The starting design was a 71-residue minibinder that laid two helices against the transcriptional regulator MraZ from Planctomycetota. All structures and binding outcomes here were predicted computationally, not measured.

Target sequence: MFITGEVRRTIDDRFRLTLPPDFAEGISDEDGNVIVAKERTGCLSLWRSEEWKKRLDSGVELLRQKIDSGRMEGRWGDVQRLGRLLSTRHQQVTLAKRSRLLIPEGFRQFLGSTAGQEVVVVGAVICVEIWNPDNWLDVLKTEMPDFGDLFKTLTE

Starting binder: SSPAERERRRKMAKLIRIFIKGLYSNKDFALYEREKNKDTSSPEDKAIYKKMLKQIDDMIADLKRRLAAVQ

Predicted structure:
């Protein structure tokens, strides 16, 4: 499933955001669930649960191998910190009416937007992204110069 | 040309058209932000918008050339 497009949407006074129907369909499961993740400052990403699980399972398997091999001796504090960070970087949310996302409280500051503000909703092929407009503008300023080379690399 | 080559060309053309559409959306956003901020923009800000919009236009033109070459 390739999700593409860029639209502006407004966060309402209850921190709800209406997604384009085709975006919502691309990332929700049969029960209307999506995974909301902290992508980078000013950006939240929305994932179909099975795609997120594949991404997470790959990382967890690498960590488990290191624990099993004993290479994590003396590093359990670091493992705890990583586990804490992973637990706060994503959350499952059920879309209302299959398209309306309630942005969880712990994710609002990370997005940097307030109720009544516009955000940019971007189809990023395998996920949907919600961008603070100032951060999205920064992406366009800094990443467009390399686009031609990136396109060639990805299509060769 | 072979059937496989024609299919590859069709898929490539479809991909290029998707990217062109995305670049037009990026352009519309940039124009919207420029207009929104026009009364508070510094000369440096205006130069940044001009450069960014030119880069987007150049990429669209390049992709249109590539689209013509695969059709």
């Amino acid at each position: 499933m390739f999700i593409t497009g860029e639209v502006r949407r407004t966060i309402d006074d209850r921190f709800r955001l209406t997604l384009p129907p085709d975006f919502a369909e691309g990332i929700s499961d049969e029960d209307g669930n999506v995974i909301v993740a902290k992508e980078r400052t000013g950006c939240l990403s929305l994932w179909r649960s099975e795609e997120w699980k594949k991404r997470l399972d790959s990382g967890v398997e690498l960590l488990r191998q290191k624990i099993d091999s004993g290479r994590m001796e003396g590093r359990w504090g670091d493992v705890q910190r990583l586990g804490r960070l992973l637990s706060t970087r994503h959350q499952q949310v059920t879309l209302a009416k299959r398209s309306r996302l309630l942005i969880p409280e712990g994710f609002r500051q990370f997005l940097g937007s307030t109720a009544g503000q516009e955000v940019v909703v971007v189809g990023a092929v395998i996920c949907v992204e919600i961008w603070n407009p100032d951060n999205w503008l920064d992406v366009l300023k800094t990443e467009m110069p390399d686009f031609g080379d990136l396109f060639k690399t990805l299509t060769e | 040309s072979s059937p496989a080559e024609r299919e590859r060309r069709r898929k490539m053309a479809k991909l290029i058209r998707i990217f062109i559409k995305g670049l037009y959306s990026n352009k519309d956003f940039a124009l919207y932000e420029r207009e929104k901020n026009k009364d508070t923009s510094s000369p440096e800000d205006k130069a940044i918008y001009k450069k960014m919009l030119k880069q987007i236009d150049d990429m669209i033109a390049d992709l249109k050339r590539r689209l013509a070459a695969v059709q």

On binder helix 1, Phe29 sat in a hydrophobic patch formed by target Val120, Pro133, Trp136, Leu137 and Leu140. Nearby, binder Asn26 and Tyr32 hydrogen-bonded to the target's strand residues Glu6 and Glu118, respectively. Helix 2 followed the target's helical surface from Leu137 to Phe151, where both binder helices made contact.

## Round 1: position 55

The p.Gln55Lys swap had no appreciable effect on predicted binding. On helix 2, glutamine had only grazed target Met144 and Pro145, and lysine merely brushed Pro145, so there was probably little to gain or lose. The starting design remained the baseline.

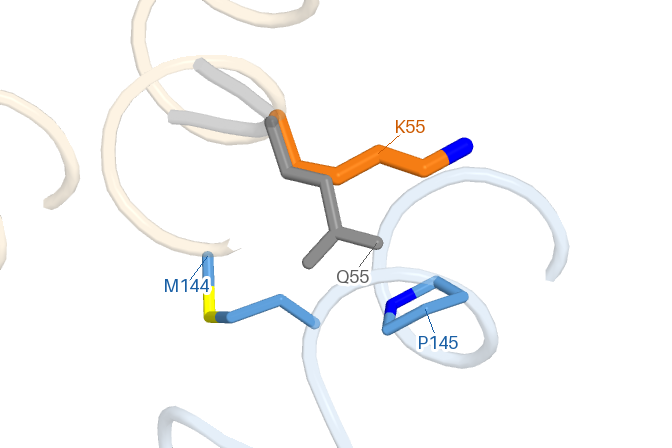
The p.Gln55Lys swap beside target Met144 and Pro145, with the old side chain gray, the new one orange and target residues blue. Dashes in these pictures mark polar contacts in a single prediction; a bond that most other predictions lack is treated as absent in the text.

## Round 2: positions 32 and 33

The p.Tyr32Gln/p.Glu33Ala pair was neutral for predicted affinity and was dropped. Gln32 hydrogen-bonded to target Arg8, replacing tyrosine's packing there and its bond to target Glu118. Ala33 removed a negative charge near target Asp134 and touched Leu137, while binder Asp28 gained a salt bridge to target Arg8. Gains and losses may have cancelled.

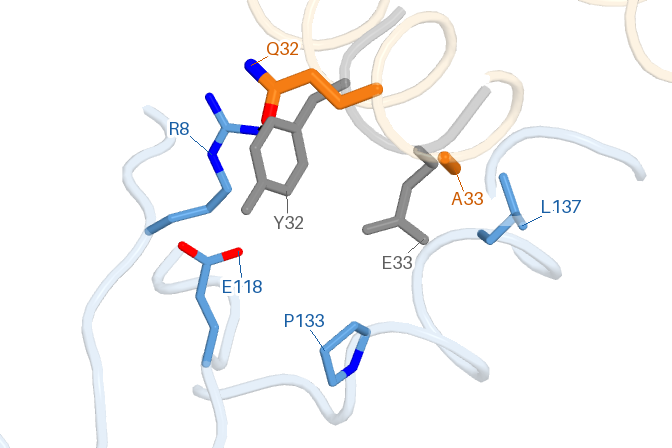
The p.Tyr32Gln/p.Glu33Ala swaps with target Arg8, Glu118, Pro133 and Leu137.

## Round 3: position 59

With p.Met59Asn, predicted binding went up. Methionine had rested against target Met144 and Phe147. Asparagine kept the Phe147 contact and hydrogen-bonded to the Met144 backbone, suggesting that a short amide can satisfy a polar group within this greasy surface. Binder Ile18 also picked up target Phe2, and the variant became the baseline.

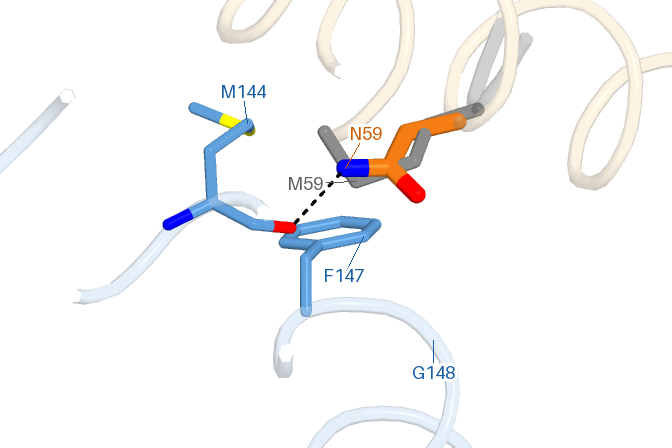
The p.Met59Asn swap with target Met144, Phe147 and Gly148.

## Round 4: position 63

Against the baseline, p.Leu63Met ranked about equally for predicted binding and was set aside. Both side chains lay against target Phe147 and Phe151, whose rings apparently accepted either hydrophobic partner.

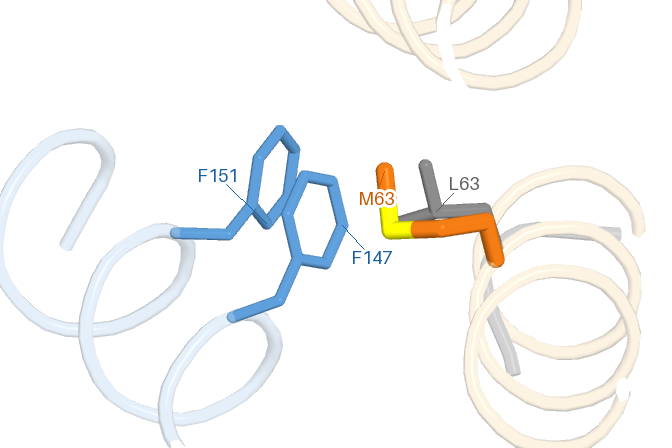
The p.Leu63Met swap with target Phe147 and Phe151.

## Round 5: position 29

For p.Phe29Thr, the prediction was essentially no effect. Threonine gave up the ring's packing in the hydrophobic patch but hydrogen-bonded to target Glu6, while binder Asp28 formed a salt bridge with target Arg8. These polar contacts may have made up the difference. Phe29 stayed.

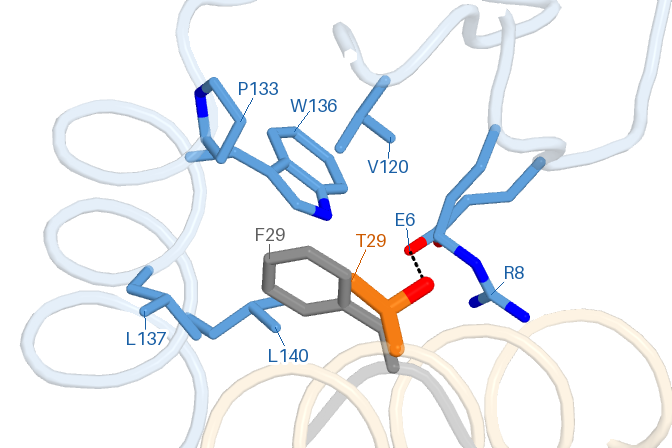
The p.Phe29Thr swap with target Glu6, Val120, Trp136 and their neighbors.

## Round 6: position 18

The p.Ile18Phe substitution reduced predicted affinity and was discarded. From helix 1, isoleucine had touched both Phe2 and Thr4 in the target's N-terminal loop, whereas phenylalanine kept only Thr4. The larger, flat ring probably fitted the loop less well.

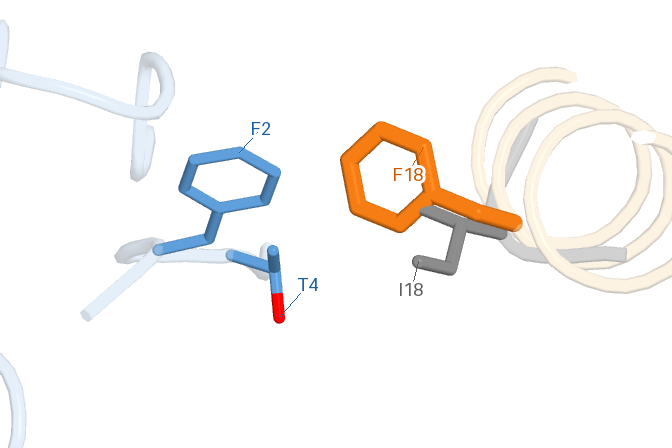
The p.Ile18Phe swap with target Phe2 and Thr4.

## Round 7: position 25

With p.Ser25Gly, modelled binding stayed put. Serine had leaned on target Glu6 and glycine hardly reached it, which suggests that serine's contact contributed little. The baseline was unchanged.

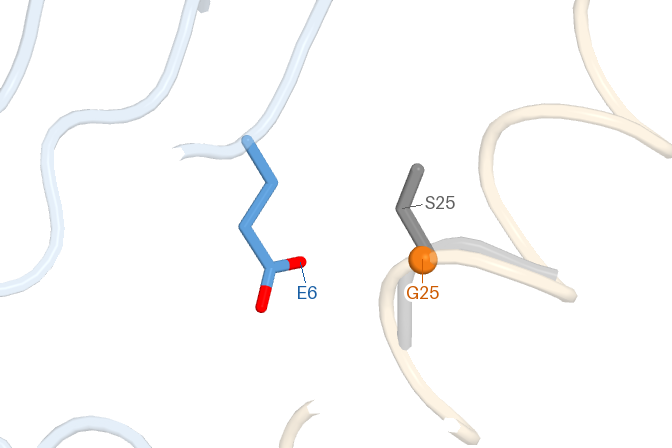
The p.Ser25Gly swap with target Glu6.

## Round 8: position 25 again

The p.Ser25Gln variant ranked above the baseline for predicted binding and replaced it. Glutamine lay across target Gly5 and Glu6 and hydrogen-bonded to the Glu6 backbone. Its length probably mattered, since neither serine nor glycine had made that bond. Binder Tyr32 also gained packing against target Glu118.

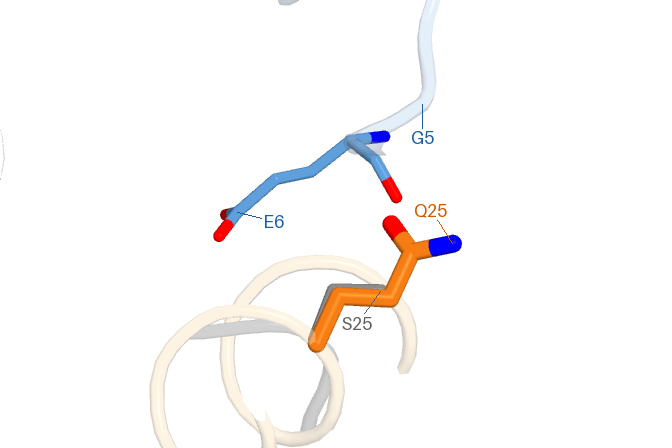
The p.Ser25Gln swap with target Gly5 and Glu6.

## Round 9: positions 23 and 32

The p.Leu23Ile/p.Tyr32Phe pair was computed to be unfavorable and was not kept. Ile23 retained leucine's contacts with target Met144 and Phe147. Phe32 still touched target Arg8 but, lacking the hydroxyl, lost its hold on Glu118, which now had binder Glu33's like charge nearby. That is a plausible cause, although neither swap was tested alone.

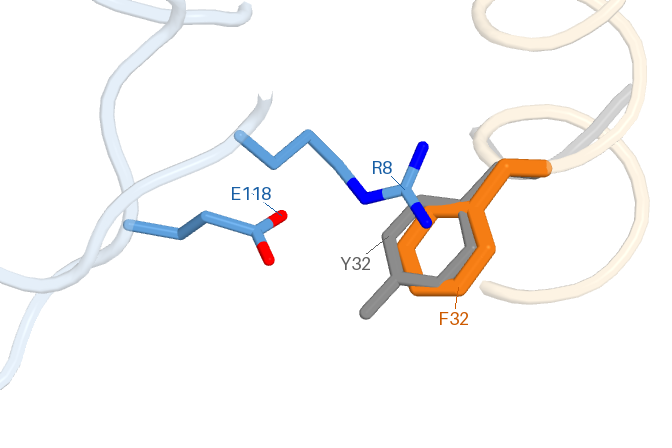
The p.Tyr32Phe swap with target Arg8 and Glu118.

## Round 10: position 29 again

The p.Phe29Trp substitution lowered expected affinity. Tryptophan covered the same patch and also reached target Glu6 and Arg8, but binder Gln25 lost its packing and backbone bond with Glu6. The bulkier ring seems to have crowded out a useful neighbor, and Phe29 was retained.

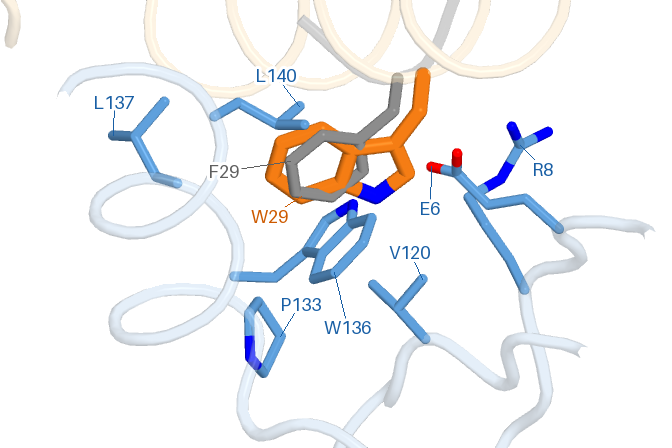
The p.Phe29Trp swap with target Glu6, Arg8, Trp136 and surrounding residues.

## Round 11: position 66

Predicted binding held steady with p.Arg66Gln. Near the end of helix 2, arginine had rested on target Phe151, which glutamine only skimmed. That contact appeared dispensable, but the swap was not carried forward.

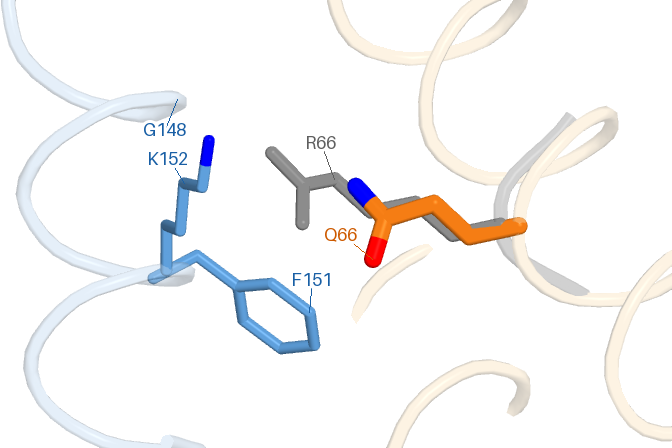
The p.Arg66Gln swap with target Gly148, Phe151 and Lys152.

## Round 12: positions 19 and 55

Compared with the baseline, p.Phe19Ala/p.Gln55Asp ranked higher for modelled binding, and both swaps were kept. Ala19 held on to target Phe151 but lost Phe147, while binder Leu15 gained target Phe151 and Thr155. Position 55 shifted its packing from target Pro145 to Met144. Removing the ring may have let helix 1 settle differently, but the two contributions cannot be separated.

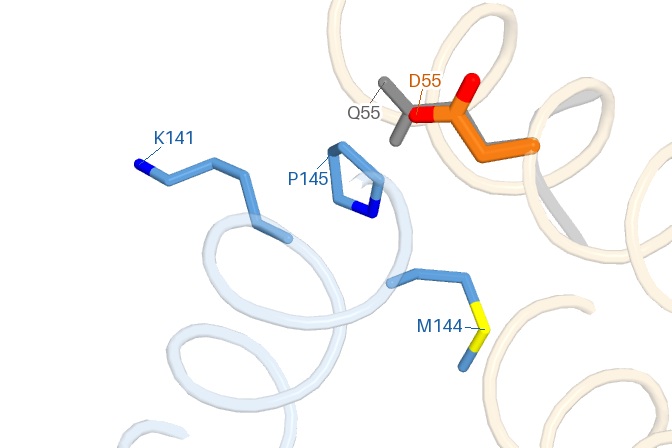
The p.Gln55Asp swap with target Lys141, Met144 and Pro145.

## Round 13: position 52

The p.Met52Leu swap was predicted to be favorable and joined the baseline. Methionine had spanned target Leu137, Leu140 and Lys141, whereas leucine sat against Leu140 and Met144. A branched, less flexible side chain may fit more snugly between these successive turns of the target's helix.

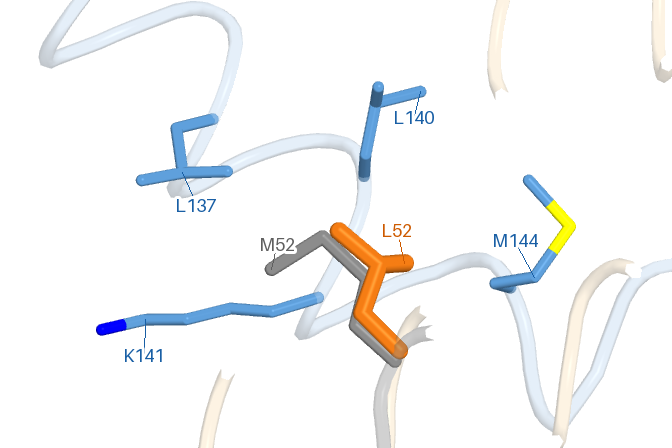
The p.Met52Leu swap with target Leu137, Leu140, Lys141 and Met144.

## Round 14: positions 29 and 52

The p.Phe29Tyr/p.Leu52Ala pair sharply reduced predicted affinity and was rejected. Tyr29 hydrogen-bonded to the backbone of target Pro133 and reached Arg8, but left Leu137 and Leu140. Ala52 lost target Leu140 and Met144 and scarcely met Lys141, while binder Gln25 and Asn26 also lost packing. Uncovering the hydrophobic surface from both helices probably did the damage, though each swap's share is unknown.

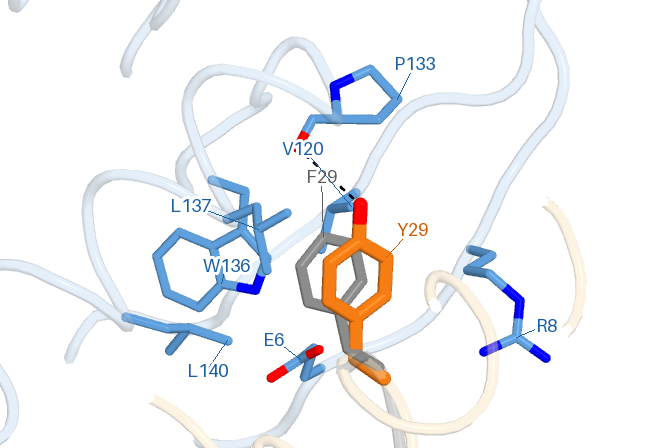
The p.Phe29Tyr swap with target Arg8, Pro133, Leu137, Leu140 and their neighbors.

## Round 15: position 49

With p.Tyr49Val, computed binding stayed about where it was. Tyrosine's contact with target Leu137 disappeared and valine only grazed Lys141, so this part of helix 2 seemed to bear little load. Tyr49 remained.

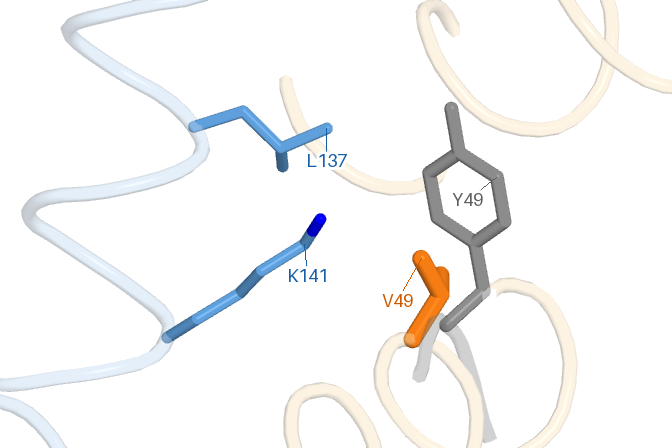
The p.Tyr49Val swap with target Leu137 and Lys141.

## Round 16: positions 33 and 63

The p.Glu33Met/p.Leu63Met variant outranked the baseline for predicted binding and took its place. Met33 removed the like charge near target Asp134 and packed against Pro133, while binder Lys36 gained a salt bridge to target Glu118. Met63 kept leucine's contacts with target Phe147 and Phe151. Since p.Leu63Met alone had been neutral, albeit on an earlier baseline, position 33 is the likelier source of the gain.

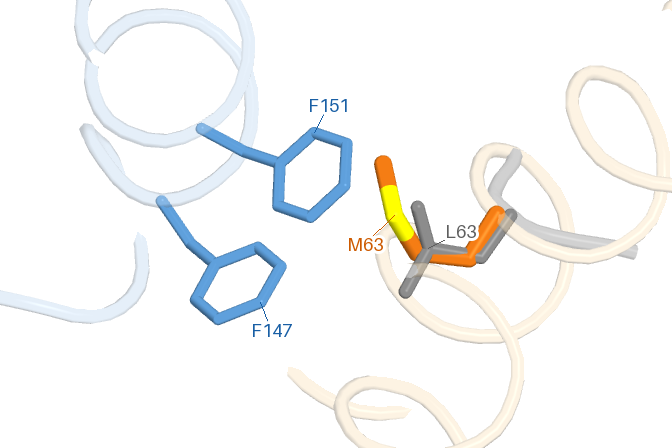
The p.Leu63Met swap with target Phe147 and Phe151.

## Round 17: positions 31 and 61

The p.Leu31Gln/p.Ala61Asp pair had no evident effect on predicted binding and was left out. Neither position, one on each helix, touched the target consistently before or after, which probably explains the tolerance.

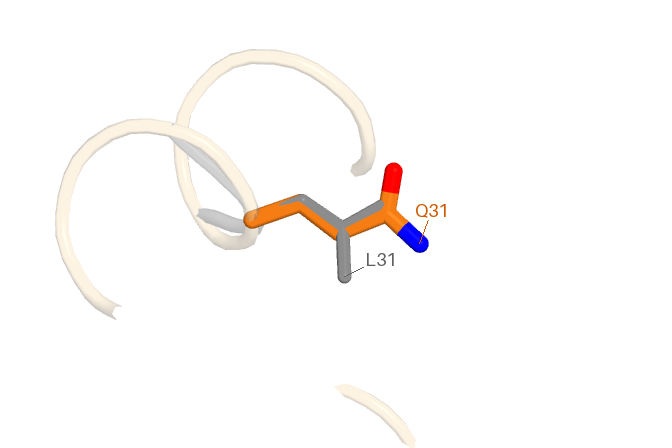
The p.Leu31Gln swap, with no target residue near enough to draw.

## The resulting design

The best design came from round 16 and ranked far above the start for predicted binding, with a confidently modelled interface. It carried p.Phe19Ala/p.Ser25Gln/p.Glu33Met/p.Met52Leu/p.Gln55Asp/p.Met59Asn/p.Leu63Met.

Final binder: SSPAERERRRKMAKLIRIAIKGLYQNKDFALYMREKNKDTSSPEDKAIYKKLLKDIDDNIADMKRRLAAVQ

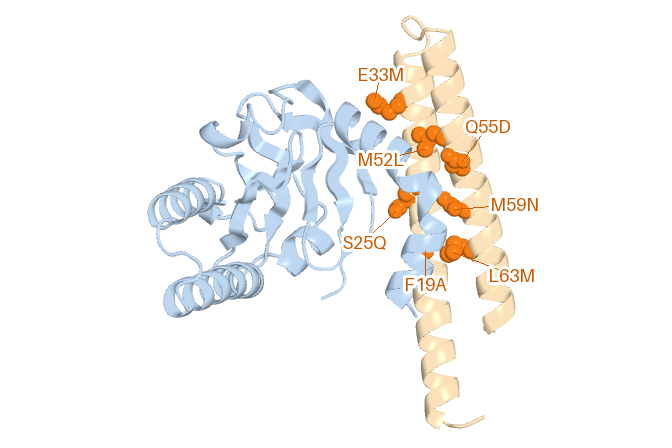
The final complex, with the target pale blue, the binder pale orange and side chains that differ from the start as orange spheres.

## What MraZ wants from a binder

The predictions favored moderately sized hydrophobic side chains along the target's helices: binder Phe29 in the patch around target Trp136, Leu52 on target Leu140 and Met144, and leucine or methionine at 63 against target Phe147 and Phe151. Binder Ile18 suited the target's N-terminal loop, and Ala19 with Asp55 was favored as a pair.

They also favored amides that reach the target's backbone, with binder Gln25 bonding to Glu6 and binder Asn59 to Met144. Binder Asn26, Tyr32 and Lys36 supplied partners for the target's glutamates, and uncharged Met33 appeared to suit that acidic neighborhood. Binder positions 31, 49, 61 and 66 tolerated the swaps tried.

The predictions argued against extra bulk in the form of phenylalanine at binder position 18 or tryptophan at 29. Less certainly, because the evidence came from paired swaps, they also disfavored an acid at 33, Ile23 with Phe32, and especially Tyr29 with Ala52.